# A minibinder interface with an archaeal DUF3303 protein

The target is an archaeal DUF3303 domain-containing protein: MRIYVYDVKAEHSSNPRRVKFFKELFGYAYKWKNKEGKTLKGQKLGLVDFYGCDRAGDSAILVQDEHAEVFNAFFKKYKDIVKCRVFVVVEEENI

The starting design is a 91-residue minibinder: MDKYKIVAHNAEGDDGELYLVVVLARIDEEGSVDELKAYPLPISDDNFEEKVREVVEELLEEALEEEFSSSIPESPEDIVEAALKLAEEAQ

In silico complex, binder last:
């Protein structure tokens, strides 16, 4: 298991791609109408949902080793606005 | 190379109806997600579990047509089990 610890660079806090980064990673709430005309509200899925990732904190996610390739590529796509450190987790202890 | 996944999430109607939305998604090598198809299924349906199975099987068939030479790595049974668990948790 690997932990990805990321932070938006301070000079990019107003960058429109910051919102896109969070939407792609975590998904977002949305509304739509079904065929009967009823309004539904739900959650568009993000990358963490598709790969079953847990959150370790506000800016940290846990990724199974077999999924590291896609997450490495994802964070590289945003490396101009997001700094990210990746650590190999040996053990998790609950205190 | 693009990867295909079948996943589910919950949704709620404006009258409080609960739905399970079963999604076929394509994920590129950079983690961009394209939701190709979504089937909202009412959780209160008398045949809910059967309909979830039918949708998963249909989406698996469609994914194989889209990928030409690759398949979704998860079994239909595992996908259905995960989806039904999410529906149970929503109630």
């Amino acid at each position: 298991m690997r932990i990805y610890v990321y932070d938006v660079k301070a000079e990019h806090s107003s960058n429109p791609r910051r919102v896109k980064f969070f939407k792609e990673l975590f998904g977002y709430a949305y509304k739509w109408k079904n065929k009967e005309g009823k309004t539904l509200k739900g959650q568009k899925l993000g990358l963490v949902d598709f790969y079953g990732c847990d959150r370790a904190g506000d800016s940290a996610i846990l990724v199974q080793d077999e999924h590291a390739e896609v997450f490495n590529a994802f964070f590289k796509k945003y490396k101009d606005i997001v700094k990210c450190r990746v650590f190999v987790v040996v053990e998790e202890e609950n205190i | 190379m693009d990867k295909y996944k079948i996943v589910a999430h919950n949704a709620e109607g404006d009258d409080g109806e609960l739905y399970l939305v079963v999604v076929l998604a394509r994920i590129d090598e950079e983690g961009s997600v394209d939701e190709l198809k979504a089937y909202p299924l009412p959780i209160s349906d008398d045949n809910f579990e059967e309909k979830v199975r039918e949708v998963v099987e249909e989406l698996l068939e469609e994914a194989l047509e889209e990928e030409f030479s690759s398949s979704i790595p998860e079994s239909p049974e595992d996908i259905v089990e995960a989806a039904l668990k999410l529906a149970e948790e929503a109630q």

The site has two parts. One is formed by target strands carrying Tyr30, Trp32 and Lys38 to Lys41. A loop from Gly42 to Gly46 leads to the other, a helical surface bearing Leu47, Phe50, Tyr51 and, farther along the chain, Lys77. The binder spans both with three strands and their connecting loops.

All structures and effects on binding described here come from computation rather than experiment. Each round makes substitutions in the baseline, the best binder design so far, and is compared with it.

## Polar contacts and the pairing of strands

In round 1, the model suggests that E17A+S32T loosens binding relative to the baseline. In the starting binder, Glu17 on the second strand forms a salt bridge with target Lys38, and Ser32 on the third hydrogen-bonds to target Lys77. Alanine cannot keep the salt bridge, which may explain the loss, but the variant has no reliable placement in which to check this.

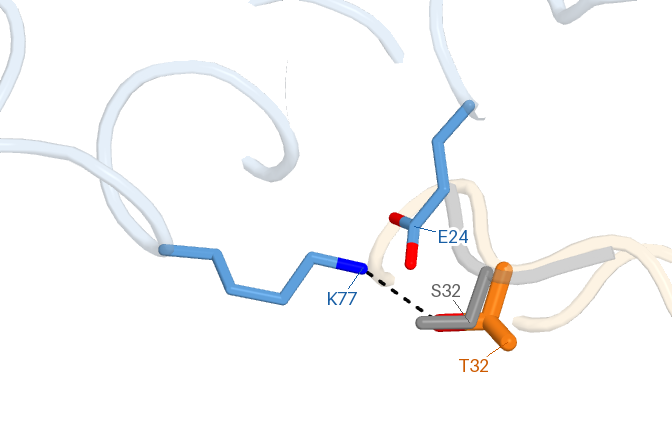
S32T is shown near target Glu24 and Lys77, with the old side chain gray, the new one orange and target residues blue. These views use one predicted model apiece and draw its polar contacts as dashes; the text follows the consensus of the predictions, so the two can differ.

If Y19H+S32D is applied, as in round 2, binding is expected to go down. Binder Tyr19, on the second strand, rests against target Leu40, and histidine would offer that leucine a smaller, more polar ring. Aspartate at position 32 could in principle pair with target Lys77, but the complex is too uncertain to show what either new residue does.

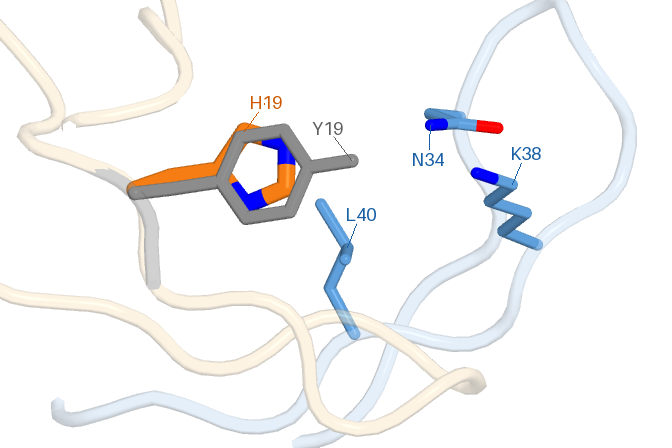
Y19H is laid onto the earlier design's pose beside target Asn34, Lys38 and Leu40.

Once K5E+E12R is introduced in round 3, the predicted interaction weakens. On the binder's first strand, Lys5 lies against target Phe50 and Tyr51, while Glu12 makes a backbone-to-backbone hydrogen bond with target Lys41. Glutamate has less hydrocarbon than lysine to lay across aromatic rings, but with two charges reversed and no dependable pose, the cause stays open.

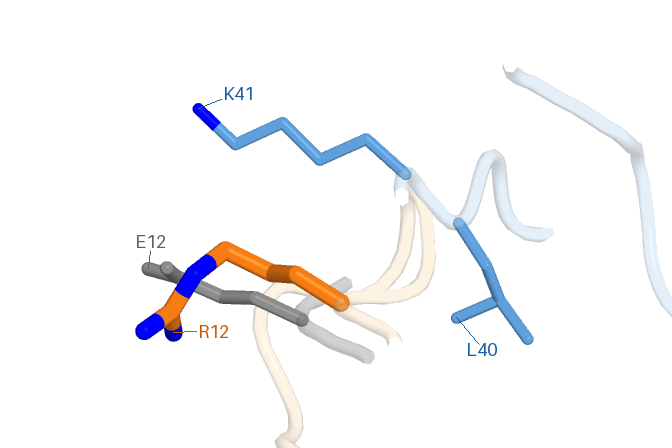
E12R is superimposed on the earlier design's pose with target Leu40 and Lys41.

When round 4 introduces D14N+D28I, predicted binding declines. Binder Asp14 sits in a loop and pairs its backbone with target Thr39, whereas Asp28, on the second strand, only grazes target Val70. Each substitution removes a negative charge, but neither aspartate has a salt bridge to the target to lose. The variant cannot be placed reliably, and the old contacts do not explain the result.

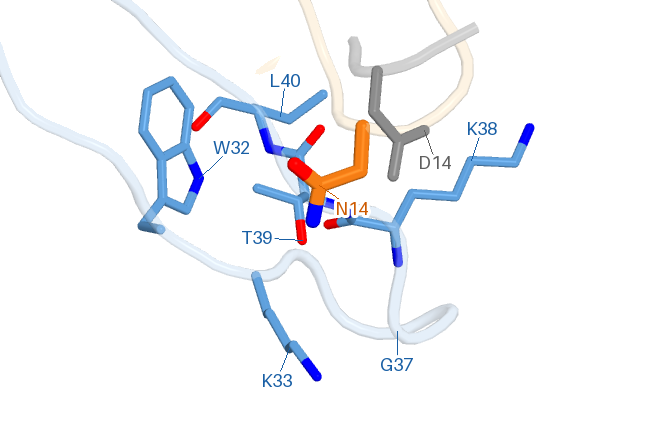
D14N is laid onto the earlier design's pose near target Trp32, Lys38, Thr39 and Leu40.

The computed verdict on G13A+Y39E in round 5 is improved binding. Binder Gly13, on the first strand, brushes target Thr39 and Leu40, and alanine extends this light contact to Lys38. Binder position 39, on the third strand, has no persistent target contact before or after. Alanine may stiffen the strand where it meets the target backbone, although neither substitution is tested alone. Both enter the baseline.

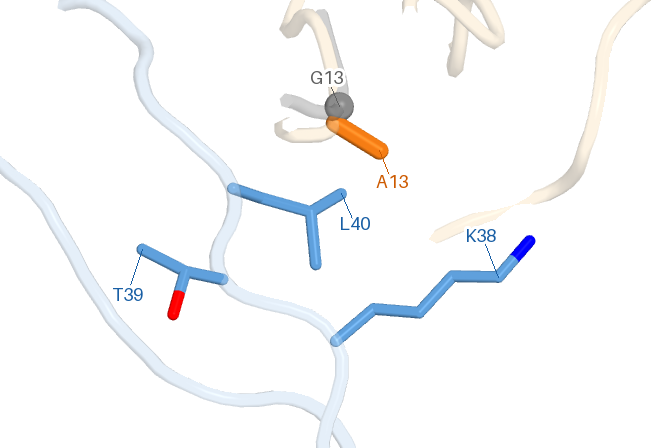
G13A is shown with target Lys38, Thr39 and Leu40.

Modeling suggests that A11L+A13S, in round 6, loosens binding greatly. In the baseline, binder Ala11 on the first strand packs against target Trp32, close to the light contacts of binder Ala13. Leucine may be too bulky for that space, and serine adds a hydroxyl near target Leu40. No trustworthy complex emerges to separate these possibilities.

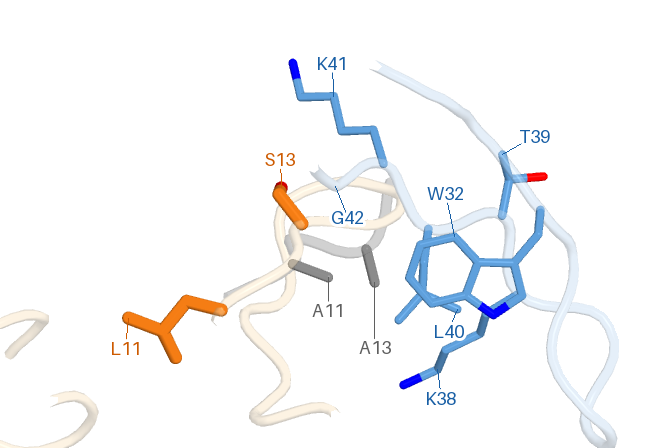
A11L+A13S is laid onto the earlier design's pose beside target Trp32 and Lys38 to Gly42.

If E12R is applied alone, in round 7, predicted binding stays about flat. Binder Arg12 keeps the backbone hydrogen bond to target Lys41, presumably because a main-chain contact depends little on side-chain charge. This points to K5E as the likelier liability in round 3, although the baseline has since changed. Glu12 is retained.

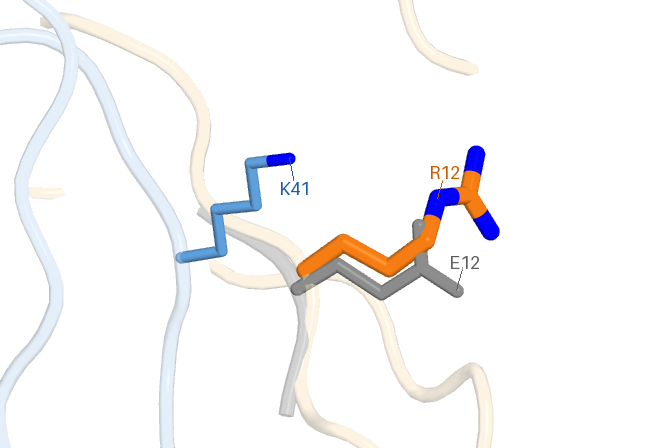
E12R is shown opposite target Lys41.

## The sheet against Trp32, Leu45 and Phe50

Once H9F+A11L+I27P+E35I is introduced in round 8, the modeled interaction weakens. In the baseline, binder His9 hydrogen-bonds to the backbone of target Gln43, Ile27 covers target Phe50 and Tyr51, and Glu35 forms a salt bridge with target Lys44. The variant docks differently: Phe9 skims target Tyr28, Leu11 has no stable partner, Pro27 meets target Val19, and Ile35 lies on target Tyr28 and Tyr30. Removing polar anchors while putting proline in a strand plausibly undermines the original arrangement.

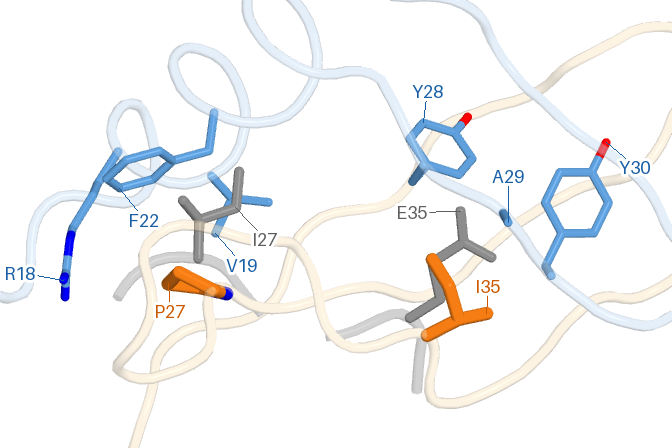
I27P+E35I is shown with the old binder laid onto the new pose, near target Val19, Phe22, Tyr28 and Tyr30.

When E12R+I27Q is introduced in round 9, predicted binding declines sharply. Since E12R alone is neutral on this baseline, I27Q is the probable cause. The variant has no credible pose, but a polar amide on the second strand seems a poor replacement for isoleucine against the rings of target Phe50 and Tyr51.

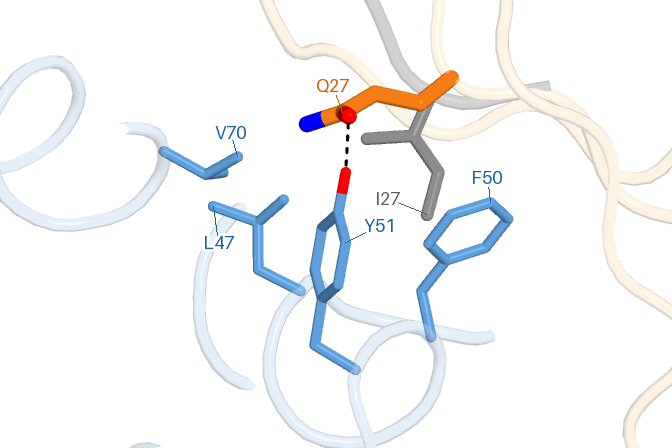
I27Q is shown with target Leu47, Phe50, Tyr51 and Val70.

For A11E+D14G in round 10, the computed verdict is much worse binding. Glutamate puts a charge where binder Ala11 meets target Trp32, and glycine may slacken the loop that pairs with target Thr39. The new contacts cannot be assigned. Together with rounds 6 and 8, this suggests keeping position 11 small and nonpolar, though none of these variants isolates it.

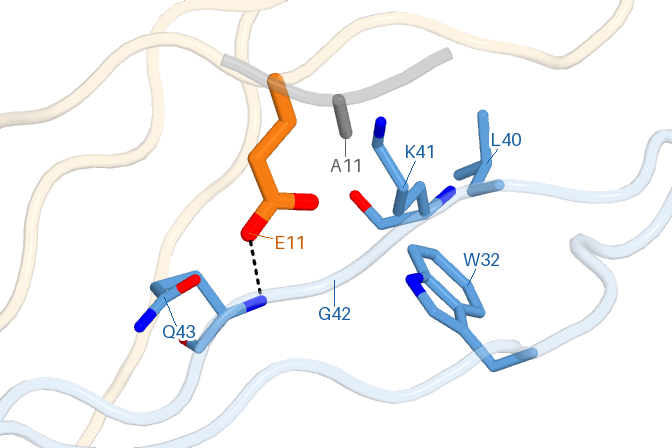
A11E is shown beside target Trp32 and Leu40 to Gln43.

The modeled complex of round 11 suggests that Y19Q+A25I loosens binding. Binder Gln19 only brushes target Lys38 and Leu40, giving up the tyrosine's packing. Ile25, on the second strand, contacts target Phe50 as alanine does. Elsewhere, binder Ala13 and Pro40 gain packing, but Ala11 and Val21 leave target Trp32, and His9 loses its hydrogen bond to target Gln43. Either substitution could be shifting the sheet.

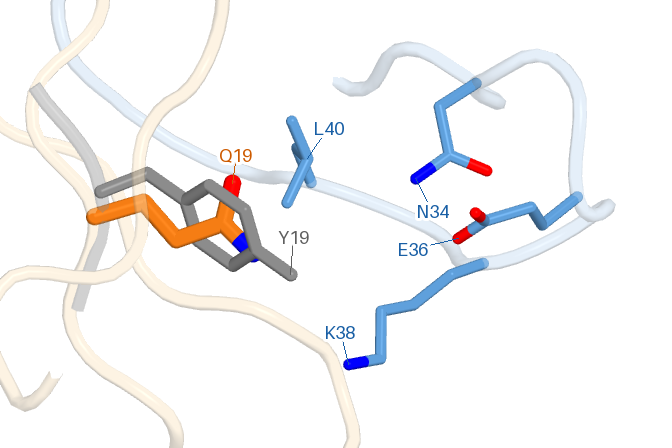
Y19Q is shown with target Asn34, Glu36, Lys38 and Leu40.

If V7A is applied, as in round 12, binding is predicted to go up substantially. Binder Val7, on the first strand, touches target Leu45 and Phe50, while alanine keeps only Phe50. Its neighbors gain, however: binder His9 now packs against target Gly42, Val23 against target Leu45, and Ile27 against target Leu47. The branched valine probably props the surfaces apart, so trimming it lets the surrounding sheet settle closer. V7A joins the baseline.

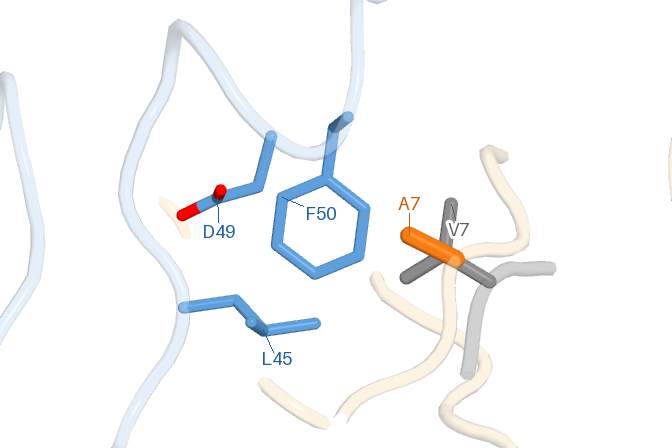
V7A is shown with target Leu45, Asp49 and Phe50.

Once round 13 introduces V23I+I27M+E29K+S32N, the predicted interaction weakens markedly. Binder Ile23 and Met27 still reach target Phe50, but lack their predecessors' contacts with target Leu45 and Leu47, respectively. Binder Lys29 remains a marginal loop contact, and Asn32 preserves the hydrogen bond to target Lys77. Binder Lys5 also leaves target Tyr51, Ala7 leaves target Phe50, and Glu30 loses its backbone hydrogen bond to target Lys77. Reshaping the nonpolar side chains may spoil a close fit, though no single substitution can be blamed.

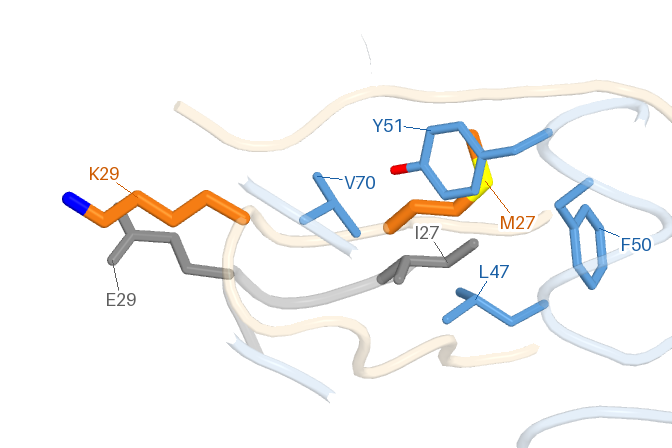
I27M+E29K is shown near target Leu47, Phe50, Tyr51 and Val70.

When A25F is introduced in round 14, computed binding declines steeply. Binder Phe25 touches target Leu45 as well as Phe50, and His9 picks up target Tyr30. However, His9 loses target Gly42 and its hydrogen bond to Gln43, and binder Asp14 loses a hydrogen bond to the backbone of target Thr39. This looks like the converse of V7A, with a large side chain gaining local contact while displacing the rest of the sheet.

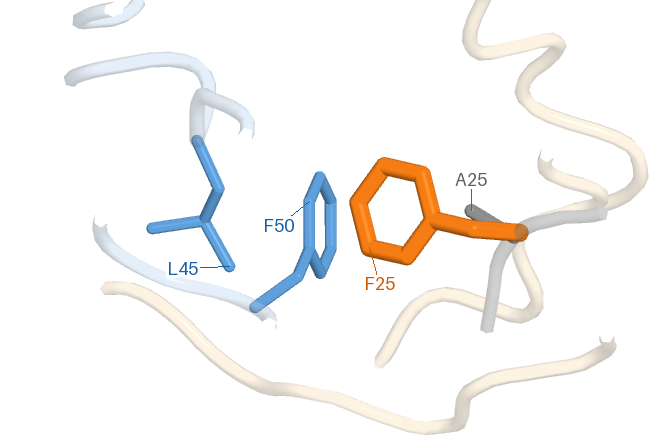
A25F is shown against target Leu45 and Phe50.

The predicted verdict on A7S+Y19E in round 15 is far worse binding. Binder Ser7 still meets target Phe50 and Glu19 still meets target Leu40, but the hydrogen bond that Tyr19 makes to target Lys38 in this baseline disappears, with no salt bridge replacing it. Binder His9 loses target Gly42, and Asp14 loses a hydrogen bond to target Thr39. Both substitutions put more polar groups against nonpolar partners, where shedding water is likely to be costly.

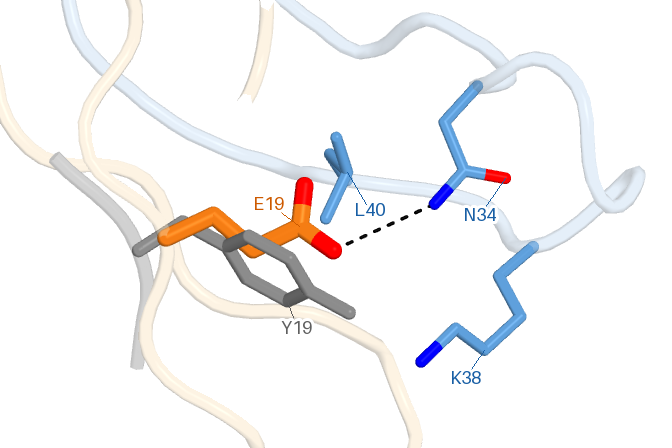
Y19E is shown with target Asn34, Lys38 and Leu40.

## The binder's first and third strands

In round 16, the modeled complex suggests that K5R+H9S+V33I+A38R tightens binding. Binder Arg5 keeps the lysine's packing against target Phe50 and Tyr51 and adds a hydrogen bond to the Phe50 backbone. On the third strand, Ile33 extends the valine's contact with target Phe50 to Gly46 and Leu47.

Binder Ser9 retains only packing against target Gln43, giving up the histidine's hydrogen bond and its contacts with target Trp32, Gly42 and Leu45. Binder Arg38, where alanine had no lasting contact, now bonds to the Gln43 backbone and lies on target Tyr30 and Trp32, apparently taking over part of the histidine's role. The predicted gain comes despite Arg38 approaching the like charge of target Lys44 and binder Asp14 losing a hydrogen bond to target Thr39. The four substitutions enter the baseline together, with their separate contributions unresolved.

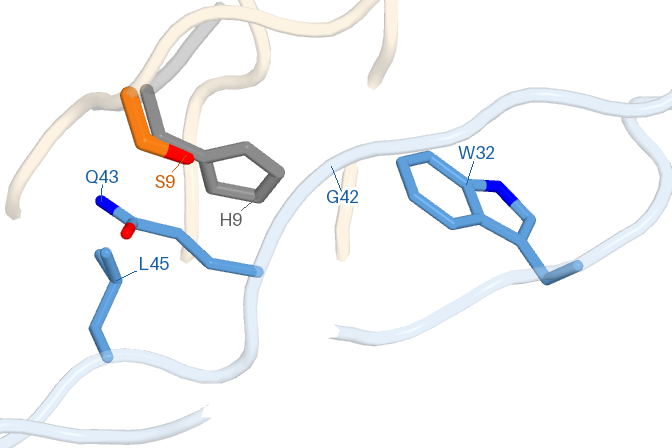
H9S is shown with target Trp32, Gly42, Gln43 and Leu45.

If S32T is applied alone, in round 17, binding is expected to stay about level. Threonine preserves the hydroxyl of binder Ser32 and the hydrogen bond to target Lys77. This makes E17A the likelier cause of the loss in round 1, albeit on a different baseline. Ser32 is retained.

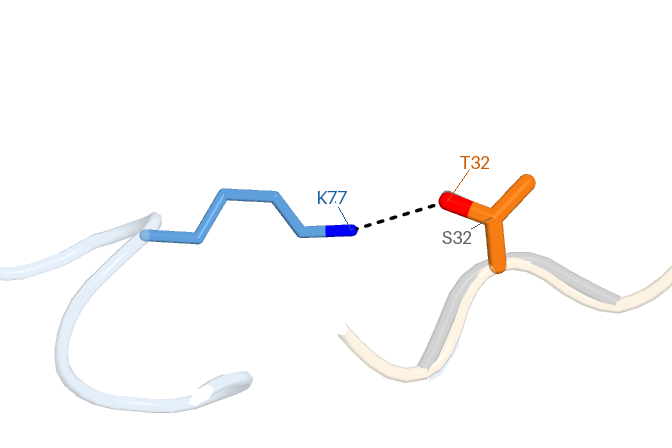
S32T is shown beside target Lys77.

## What the target asks of a binder

The best design carries K5R+V7A+H9S+G13A+V33I+A38R+Y39E and is predicted to bind far better than the start, with a confidently modeled interface.

Its sequence is: MDKYRIAASNAEADDGELYLVVVLARIDEEGSIDELKREPLPISDDNFEEKVREVVEELLEEALEEEFSSSIPESPEDIVEAALKLAEEAQ

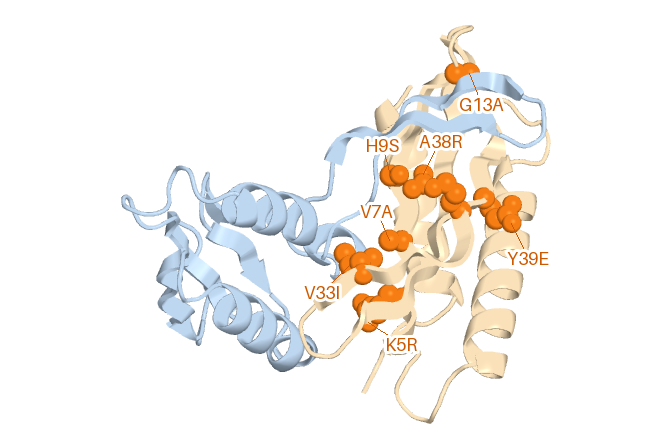
The whole final complex is shown with the target pale blue, the binder pale orange and the side chains that differ from the start as orange spheres.

The predictions favor a close-fitting nonpolar surface over target Leu45, Leu47, Phe50 and Tyr51. On the binder, this means alanine at positions 7 and 25, surrounded by the branched side chains of Val23, Ile27 and Ile33 and the long arm of Arg5. The single substitutions V7A and A25F give the clearest evidence that small residues suit the center of this patch.

At the target's strands, the models favor binder Ala11 and Val21 near Trp32, Tyr19 and Pro40 against target Leu40, and Arg38, accompanied by Ser9, across target Tyr30 and Trp32. Binder positions 12 and 14 pair through their backbones with target Lys41 and Thr39, and position 12 tolerates either glutamate or arginine. Around the rim, acidic binder residues 15 and 17 meet target Lys38, Glu35 meets target Lys44, and serine or threonine at 32 serves target Lys77.

The predictions argue most directly against bulk at binder positions 7 and 25. Less certainly, because the substitutions come in combination, they disfavor large or charged residues at 11, glutamine or proline at 27, glutamate at 5, and the loss of Glu17 or Tyr19.